Designing a minibinder against an ANTAR domain protein

The target is an ANTAR domain-containing protein from Comamonadaceae.

Target sequence: MTPSAPPPAQPSSAVSDADRLAIAARLHVSMRRITGRVTDTEWMAENEEYALEIMRVAREHARRFGHPELALYADELAYAMAHREVEAPQTLFERVALAIRQKNGPADRAD

Starting minibinder: NNKRFLIILFDIFLDLKEAVKRKAKESGKDKKKVKKKLDKLKKKMHNALESYNVKEAYEVIRELIRFLKSLL

Predicted structure:
């Protein structure tokens, strides 16, 4: 028997939307307390471009002024953004529908 | 360039929004009406950022400044 790693029900690398929002909130509070900068927690949790800019500022501030917790929280948000749960577990039907759309695009999935 | 400029404009918008909230509270304005207006403006800013529309972002900031002035 292989080790217990059931792929569909095992979110070992996935971060829930709620956890991602909580991480963004922690970074928001820390940025406001340490740097005075007002950020948008909800936007930070959803928009990758905005999140990347806030992470950049947090890491730069952590390095320049010695606040490693900002870099830690930025790293946690980066992990959460990169490992967000797929909006819905893809059923066979949804996979077939996606494949049909890709077949009508420039690439043929039927190789 | 437009992406970073729009993020700077959003940063300015958030600071102004905090100032409006504070001034509206000092002036005894209806918190629900103020919040509704600020939320509408924030949604417009989000749309401007997603569409890379610098003109729309400027218009929203100008509208927020006019709102702040009306509270003075």
């Amino acid at each position: 028997m292989t080790p217990s790693a059931p792929p569909p029900a095992q979110p070992s690398s996935a971060v829930s939307d709620a956890d991602r929002l909580a991480i963004a909130a922690r970074l928001h509070v820390s940025m406001r307390r340490i740097t005075g900068r007002v950020t948008d927690t909800e936007w930070m949790a959803e928009n990758e471009e905005y999140a990347l800019e806030i992470m950049r500022v947090a890491r730069e501030h952590a390095r320049r002024f010695g606040h490693p917790e900002l870099a830690l929280y930025a790293d946690e948000l980066a992990y959460a953004m990169a490992h967000r749960e797929v909006e819905a577990p893809q059923t066979l039907f949804e996979r077939v529908a996606l494949a049909i759309r890709q077949k009508n695009g420039p690439a043929d999935r039927a190789d | 360039n437009n992406k970073r400029f729009l993020i700077i404009l959003f940063d300015i918008f958030l600071d102004l929004k905090e100032a409006v909230k504070r001034k509206a509270k000092e002036s005894g304005k209806d918190k629900k009406k103020v919040k509704k207006k600020l939320d509408k403006l924030k949604k417009k800013m989000h749309n401007a950022l997603e569409s890379y529309n610098v003109k729309e972002a400027y218009e929203v900031i100008r509208e927020l400044i006019r709102f702040l002035k009306s509270l003075l």

Every structure here is a prediction, and every outcome comes from scoring a predicted interface rather than from an experiment.

Trial 1 makes two changes to the binder, R4Q and L49E. R4, in the first helix, forms a salt bridge with the target's E53 and lies near its R56, while L49, in the second helix, only grazes the target's W43. The variant scores below the starting design, and the prediction finds no reliable pose for it. Losing the salt bridge could be responsible, as could placing a charge beside an aromatic ring.

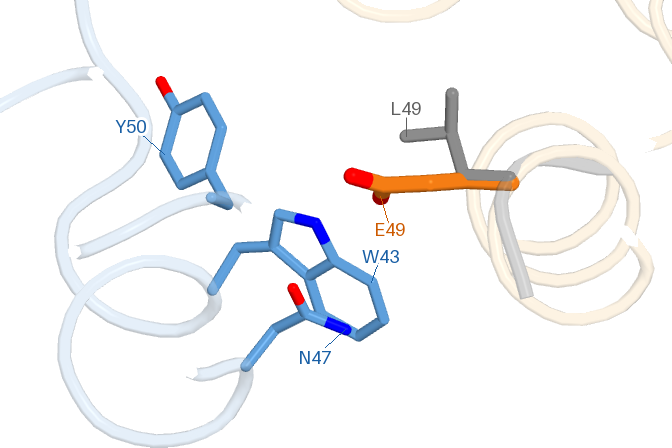
L49E near the target's W43, N47 and Y50, with the variant laid onto the earlier pose and the old side chain in gray, the new one in orange and target residues in blue. These views use one predicted model apiece and draw its polar contacts as dashes; some don't hold up in repeat predictions, and the text doesn't count them.

Trial 2 pairs K3E with F10M in the first helix. The binder's K3 rests against the target's E49, and F10 packs on the target's D40, W43 and Y50. This pair also scores below the start, with no dependable placement on the target. A glutamate may be repelled by E49, and a flexible methionine may fill an aromatic patch less well than a flat ring does.

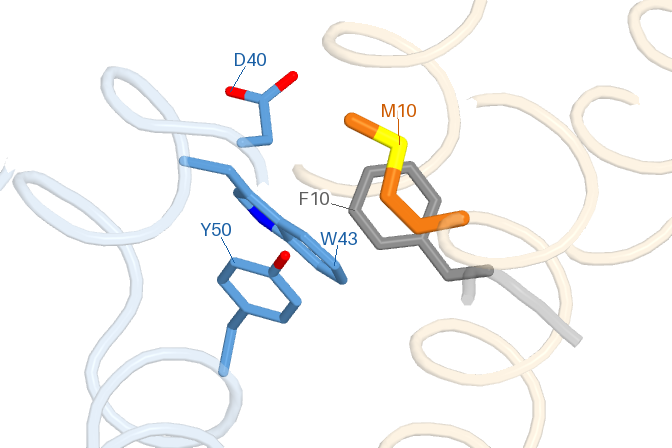
F10M beside the target's D40, W43 and Y50.

Trial 3 combines D11E and Y52R. The binder's D11 packs against the target's R37 and forms a salt bridge with it, and Y52, in a loop, hydrogen-bonds to the target's E49. The result scores above the start and becomes the working design. E11 keeps both interactions with R37, and R52 makes a salt bridge with E49. Elsewhere, the binder's R4 now packs on the target's E53, while its E18 slips off the target's V38. The new charge pair and glutamate's longer reach are both plausible sources of the gain.

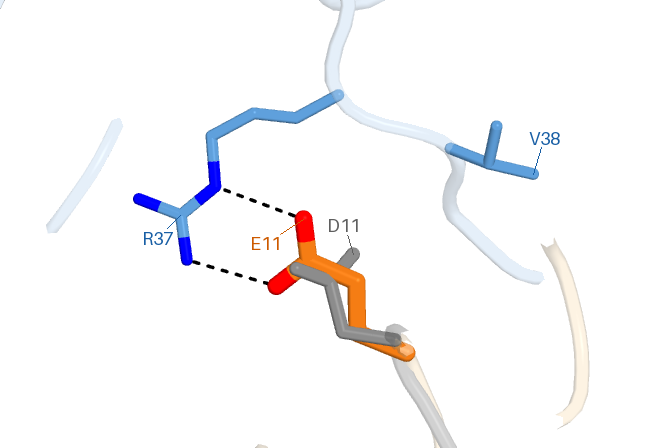
D11E beside the target's R37 and V38.

Trial 4 tries E11V and K42L. The binder's E11 pairs with the target's R37, and its K42, in the second helix, packs and forms a salt bridge with the target's D40. The score falls far below the working design, and no convincing pose emerges. Neither hydrophobic replacement can pair with a charge, which probably leaves R37 and D40 poorly accommodated.

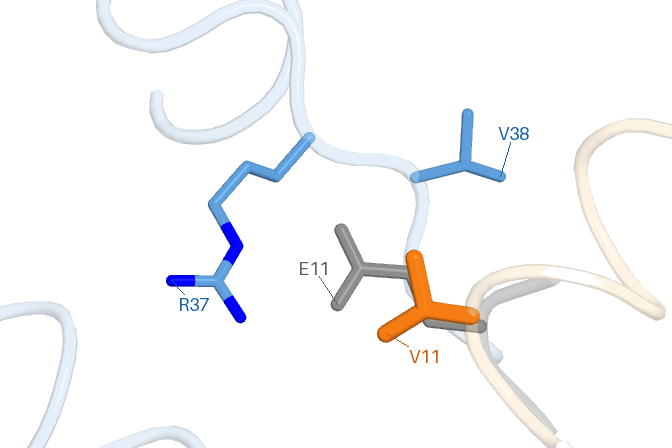
E11V near the target's R37 and V38, with the variant laid onto the earlier pose.

Trial 5 brings R4I together with E11D. The binder's R4 and E11 each combine packing with a salt bridge, to the target's E53 and R37 respectively. This variant scores below the working design. I4 makes no lasting contact, and D11 keeps the bridge to R37 but not the packing, although the binder's E18 returns to the target's V38. Long charged side chains seem useful here because their carbons can pack while their tips pair up, but the two changes can't be separated.

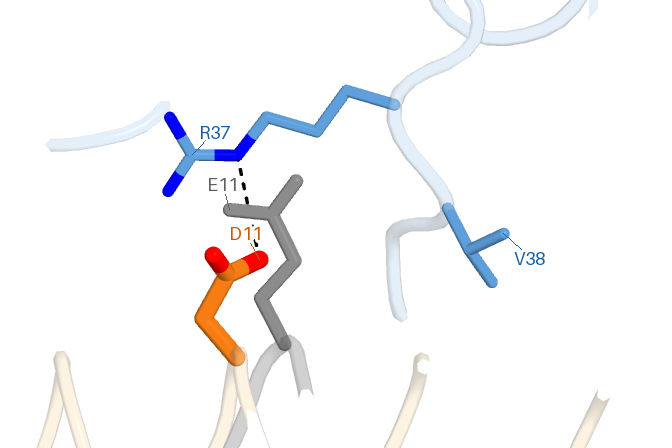
E11D beside the target's R37 and V38.

Trial 6 makes a single change, L49H, to a binder leucine that now packs on the target's W43. It comes out below the working design. H49 still packs on W43, and the binder's R4 stops packing on the target's E53. The contacts explain little, though a polar ring may suit this spot less than a hydrocarbon side chain.

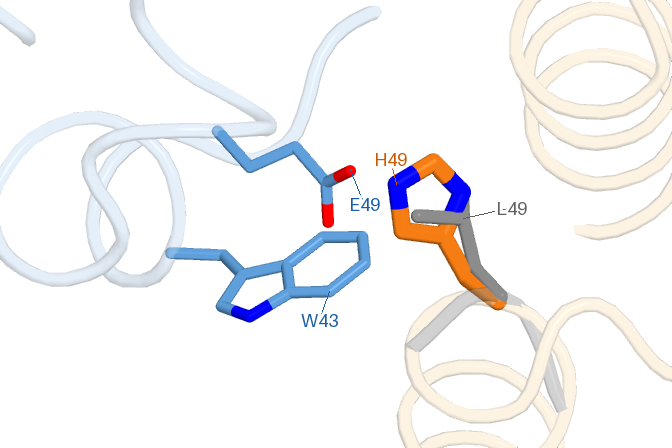
L49H near the target's W43 and E49, with the old binder laid onto the new pose.

Trial 7 tests L14W. In the binder's first helix, L14 lies against the target loop formed by V38, T39 and D40. With tryptophan, the design scores far below the working one and has no trustworthy pose. The likely problem is size, since a rigid double ring would struggle to fit where leucine sits close to the loop.

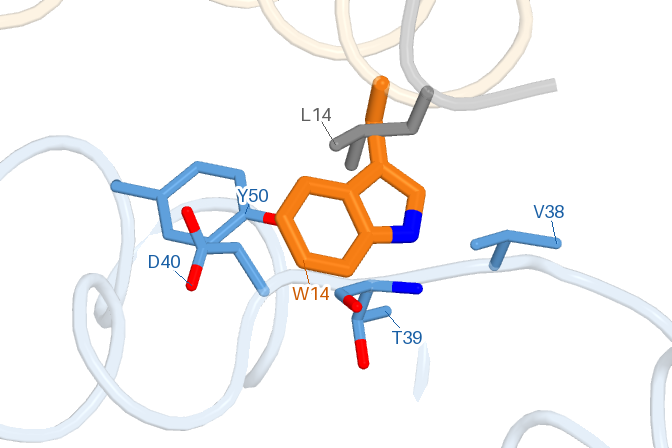
L14W beside the target's V38, T39, D40 and Y50.

Trial 8 is E50A. The binder's E50, in the second helix, packs on the target's W43 and hydrogen-bonds to its N47. Alanine puts the score below the working design. A50 has no consistent contact with the target, and the binder's K42 loses its packing on the target's D40. A lone methyl group appears to offer W43 too little surface.

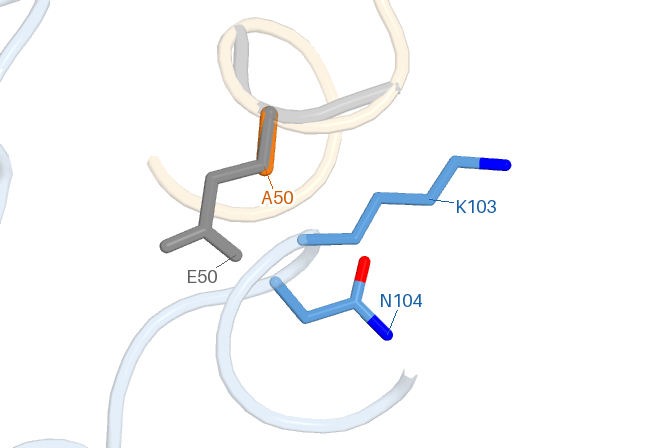
E50A with the target's K103 and N104, with the old binder laid onto the new pose.

Trial 9 introduces I7F in the first helix, where the binder's isoleucine packs on the target's Y50 and E53. The variant scores above the working design and takes its place. F7 keeps those contacts and also reaches the target's E49, while the binder's R4 gives up its packing on E53. The broader ring probably covers this stretch of target helix more fully, with Y50 as an aromatic partner.

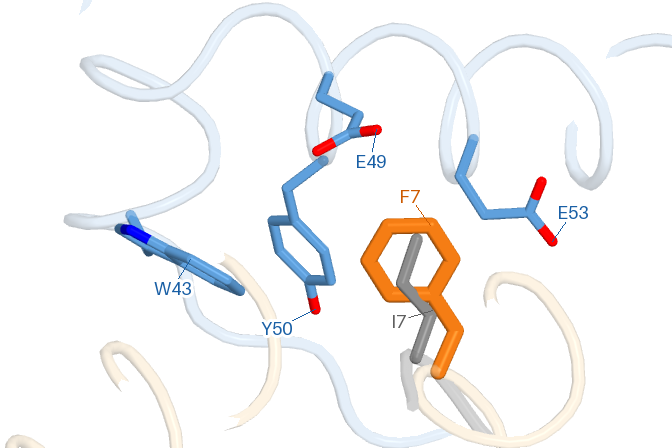
I7F beside the target's W43, E49, Y50 and E53.

Trial 10 changes two neighbors, L49I and E50P. Both original binder residues pack on the target's W43, and E50 also hydrogen-bonds to the target's N47. Together the changes score above the working design, and both are carried forward. I49 and P50 still pack on W43, and the hydrogen bond is gone, so the contacts alone don't account for the gain. Isoleucine's shape or proline's rigid ring may fit the tryptophan better.

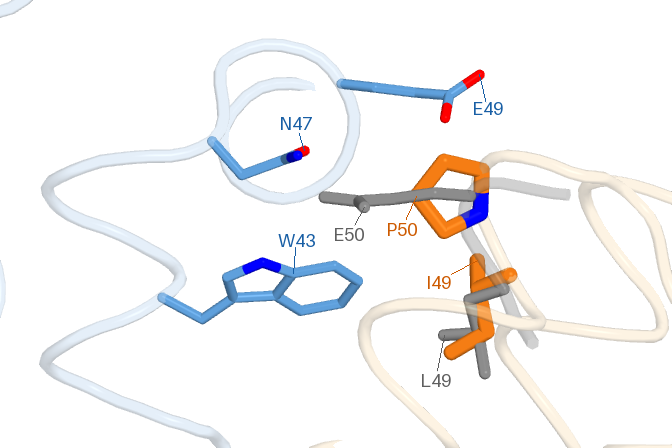
E50P and L49I beside the target's W43, N47 and E49.

Trial 11 combines K3E with F10D. The binder's K3 touches the target's E49, and F10 sits against the target's D40, W43 and Y50. The score drops far below the working design, and the binder can't be placed with confidence. Both changes put an acid next to a target acid, and aspartate also removes the ring that packed on W43 and Y50. As in trial 2, either position could be responsible.

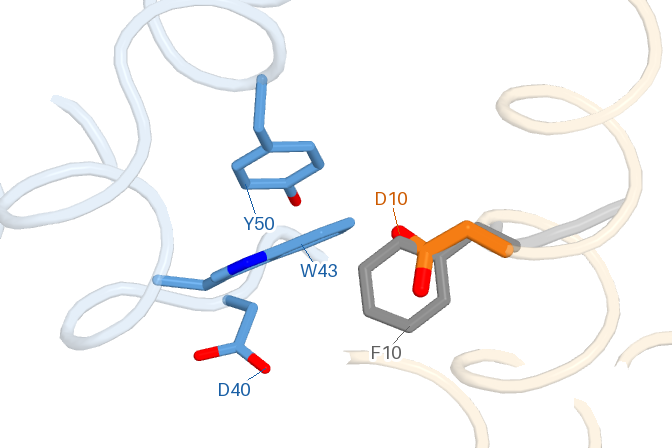
F10D beside the target's D40, W43 and Y50.

Trial 12 makes H46F and I49V in the second helix. The binder's H46 hydrogen-bonds to the target's D40 and packs on its W43, which I49 also touches. This design lands far below the working one. F46 and V49 both still pack on W43, but phenylalanine cannot make the hydrogen bond. That loss is a likely cause, although the smaller valine may contribute.

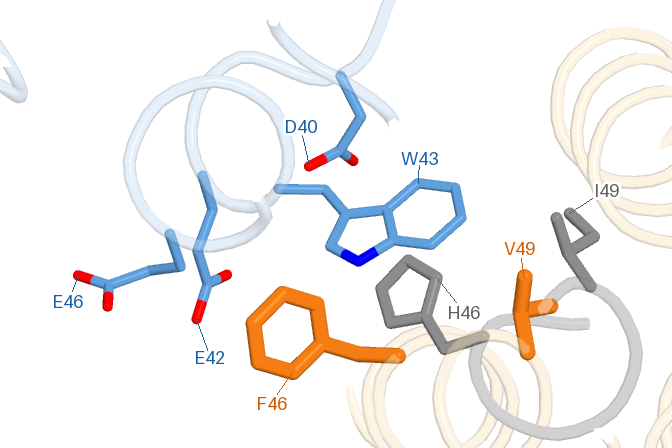
H46F and I49V beside the target's D40, E42, W43 and E46.

Trial 13 is E26K, at a position in the binder's first helix with no regular target contact. It scores about level with the working design, which stays as it is. K26 doesn't engage the target either, so the reversed charge is presumably too distant to matter.

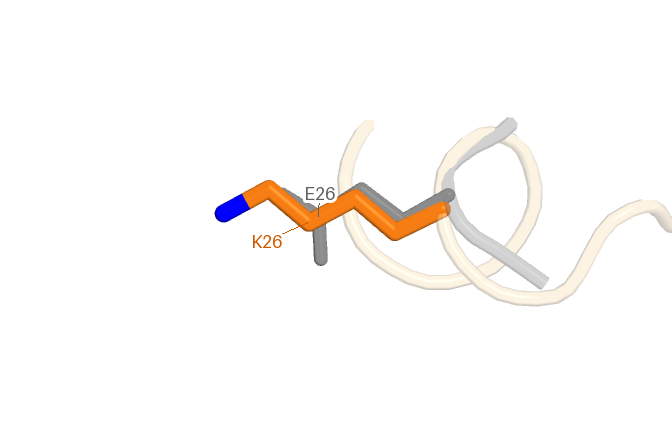
E26K, with no target residue close enough to be drawn.

Trial 14 tests A24G. The binder's A24, also in the first helix, has no stable contact with the target. The score is essentially unchanged, and the change is not kept. G24 likewise stays clear of the target. Glycine tends to loosen helices, but any such cost doesn't show in this comparison.

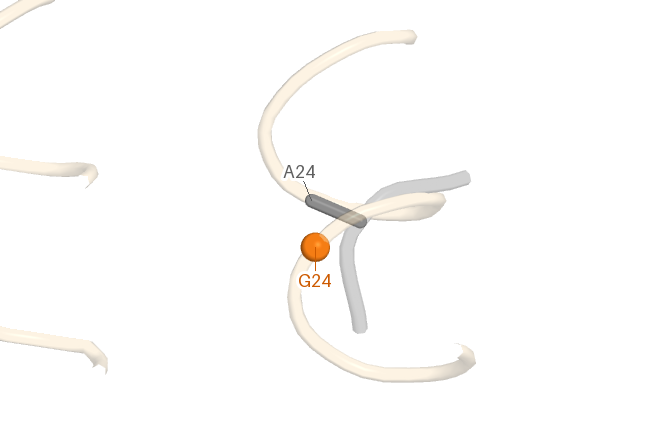
A24G, with no target residue close enough to be drawn.

Trial 15 makes the change F7K, replacing the binder ring that packs on the target's E49, Y50 and E53. Lysine scores far below the working design and yields no reliable pose. A positive charge might look attractive between glutamates, but the results with isoleucine, phenylalanine and lysine suggest that this position depends on hydrophobic packing.

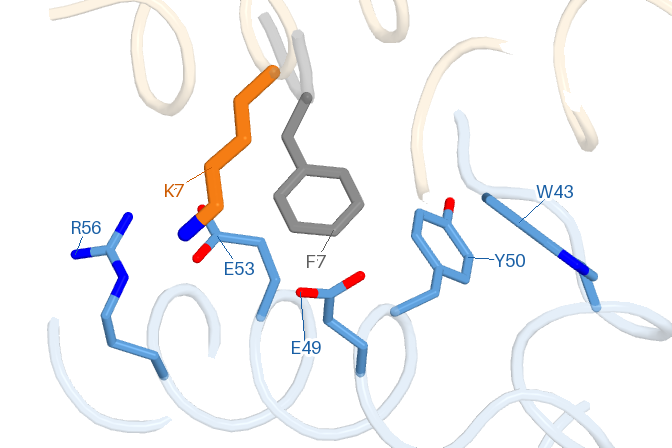
F7K near the target's W43, E49, Y50, E53 and R56, with the variant laid onto the earlier pose.

Trial 16 pairs H46A with P50V. The binder's H46 and P50 both pack on the target's W43, and H46 supplies a hydrogen bond to the target's D40. The pair comes in far below the working design. A46 still touches W43 but has no bond to D40, and V50 only brushes W43 and the target's N47. The missing bond echoes trial 12, though looser packing at position 50 may also count.

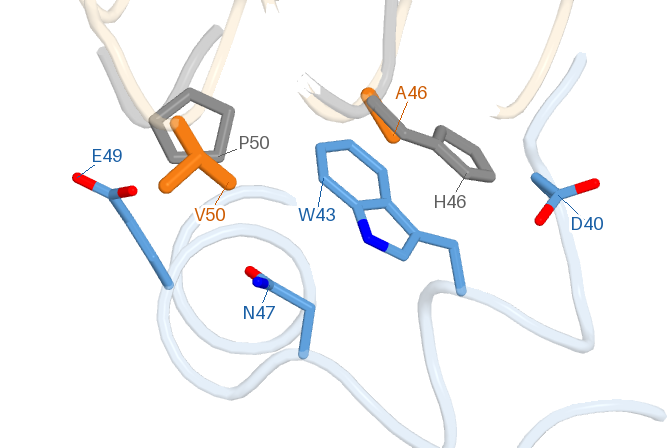
H46A and P50V beside the target's D40, W43, N47 and E49.

Trial 17 tries L14R and H46Y. The binder's L14 packs on the target's V38 and T39, while H46 hydrogen-bonds to the target's D40 and leans on its W43. The variant scores far below the working design, with no credible pose. Arginine brings length and charge to what seems a snug site, and tyrosine, though able to hydrogen-bond, may be too long to meet D40 as histidine does.

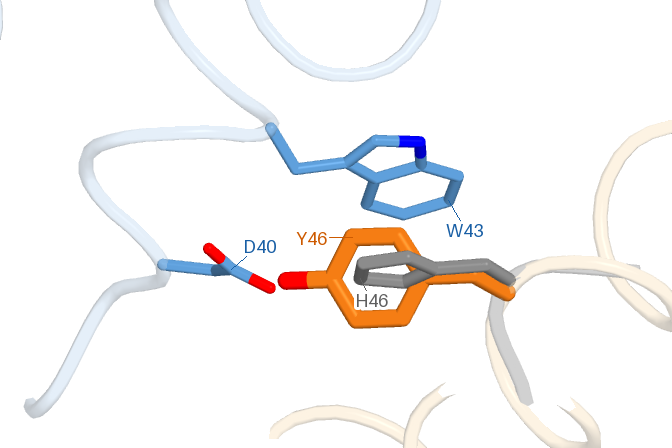
H46Y near the target's D40 and W43, with the variant laid onto the earlier pose.

The best design overall is the one from trial 10, carrying I7F, D11E, L49I, E50P and Y52R. It scores far above the start, and its interface is predicted with confidence.

Final minibinder: NNKRFLFILFEIFLDLKEAVKRKAKESGKDKKKVKKKLDKLKKKMHNAIPSRNVKEAYEVIRELIRFLKSLL

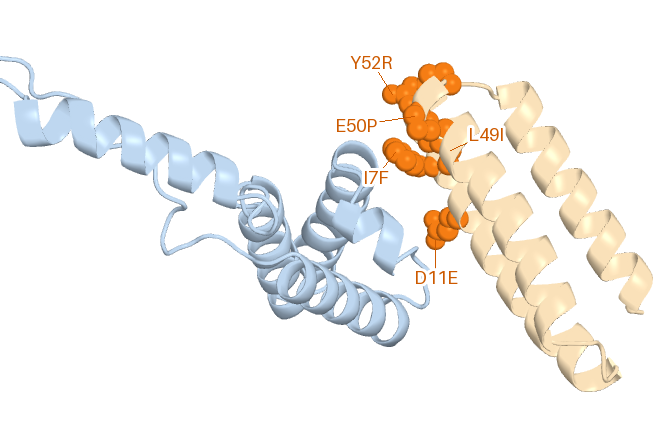
The final complex, with the target in pale blue, the binder in pale orange and the side chains that differ from the start as orange spheres.

For this target, the predictions favor a hydrophobic center ringed by matching polar groups. On the binder's first helix, that means phenylalanines at 7 and 10 against the target's Y50 and its surroundings, and a leucine at 14 against the target's V38 and T39. On the second helix, they favor isoleucine at 49 and proline at 50 against the target's W43, along with a histidine at 46 that both packs on W43 and hydrogen-bonds to the target's D40.

Around that center, the favored binder charges complement the target's: R4 with the target's E53, E11 with its R37, K42 with its D40, and K3 and R52 by its E49. These preferences, like those at 10 and 46, rest on paired changes and are less certain individually.

The predictions argue against a charge at binder position 7 or 10, a larger residue at 14, a polar one at 49 and alanine at 50. They also disfavor acids facing the target's acids, and changes that remove the salt bridges or the hydrogen bond to D40. Positions 24 and 26, away from the interface, seem to offer little either way.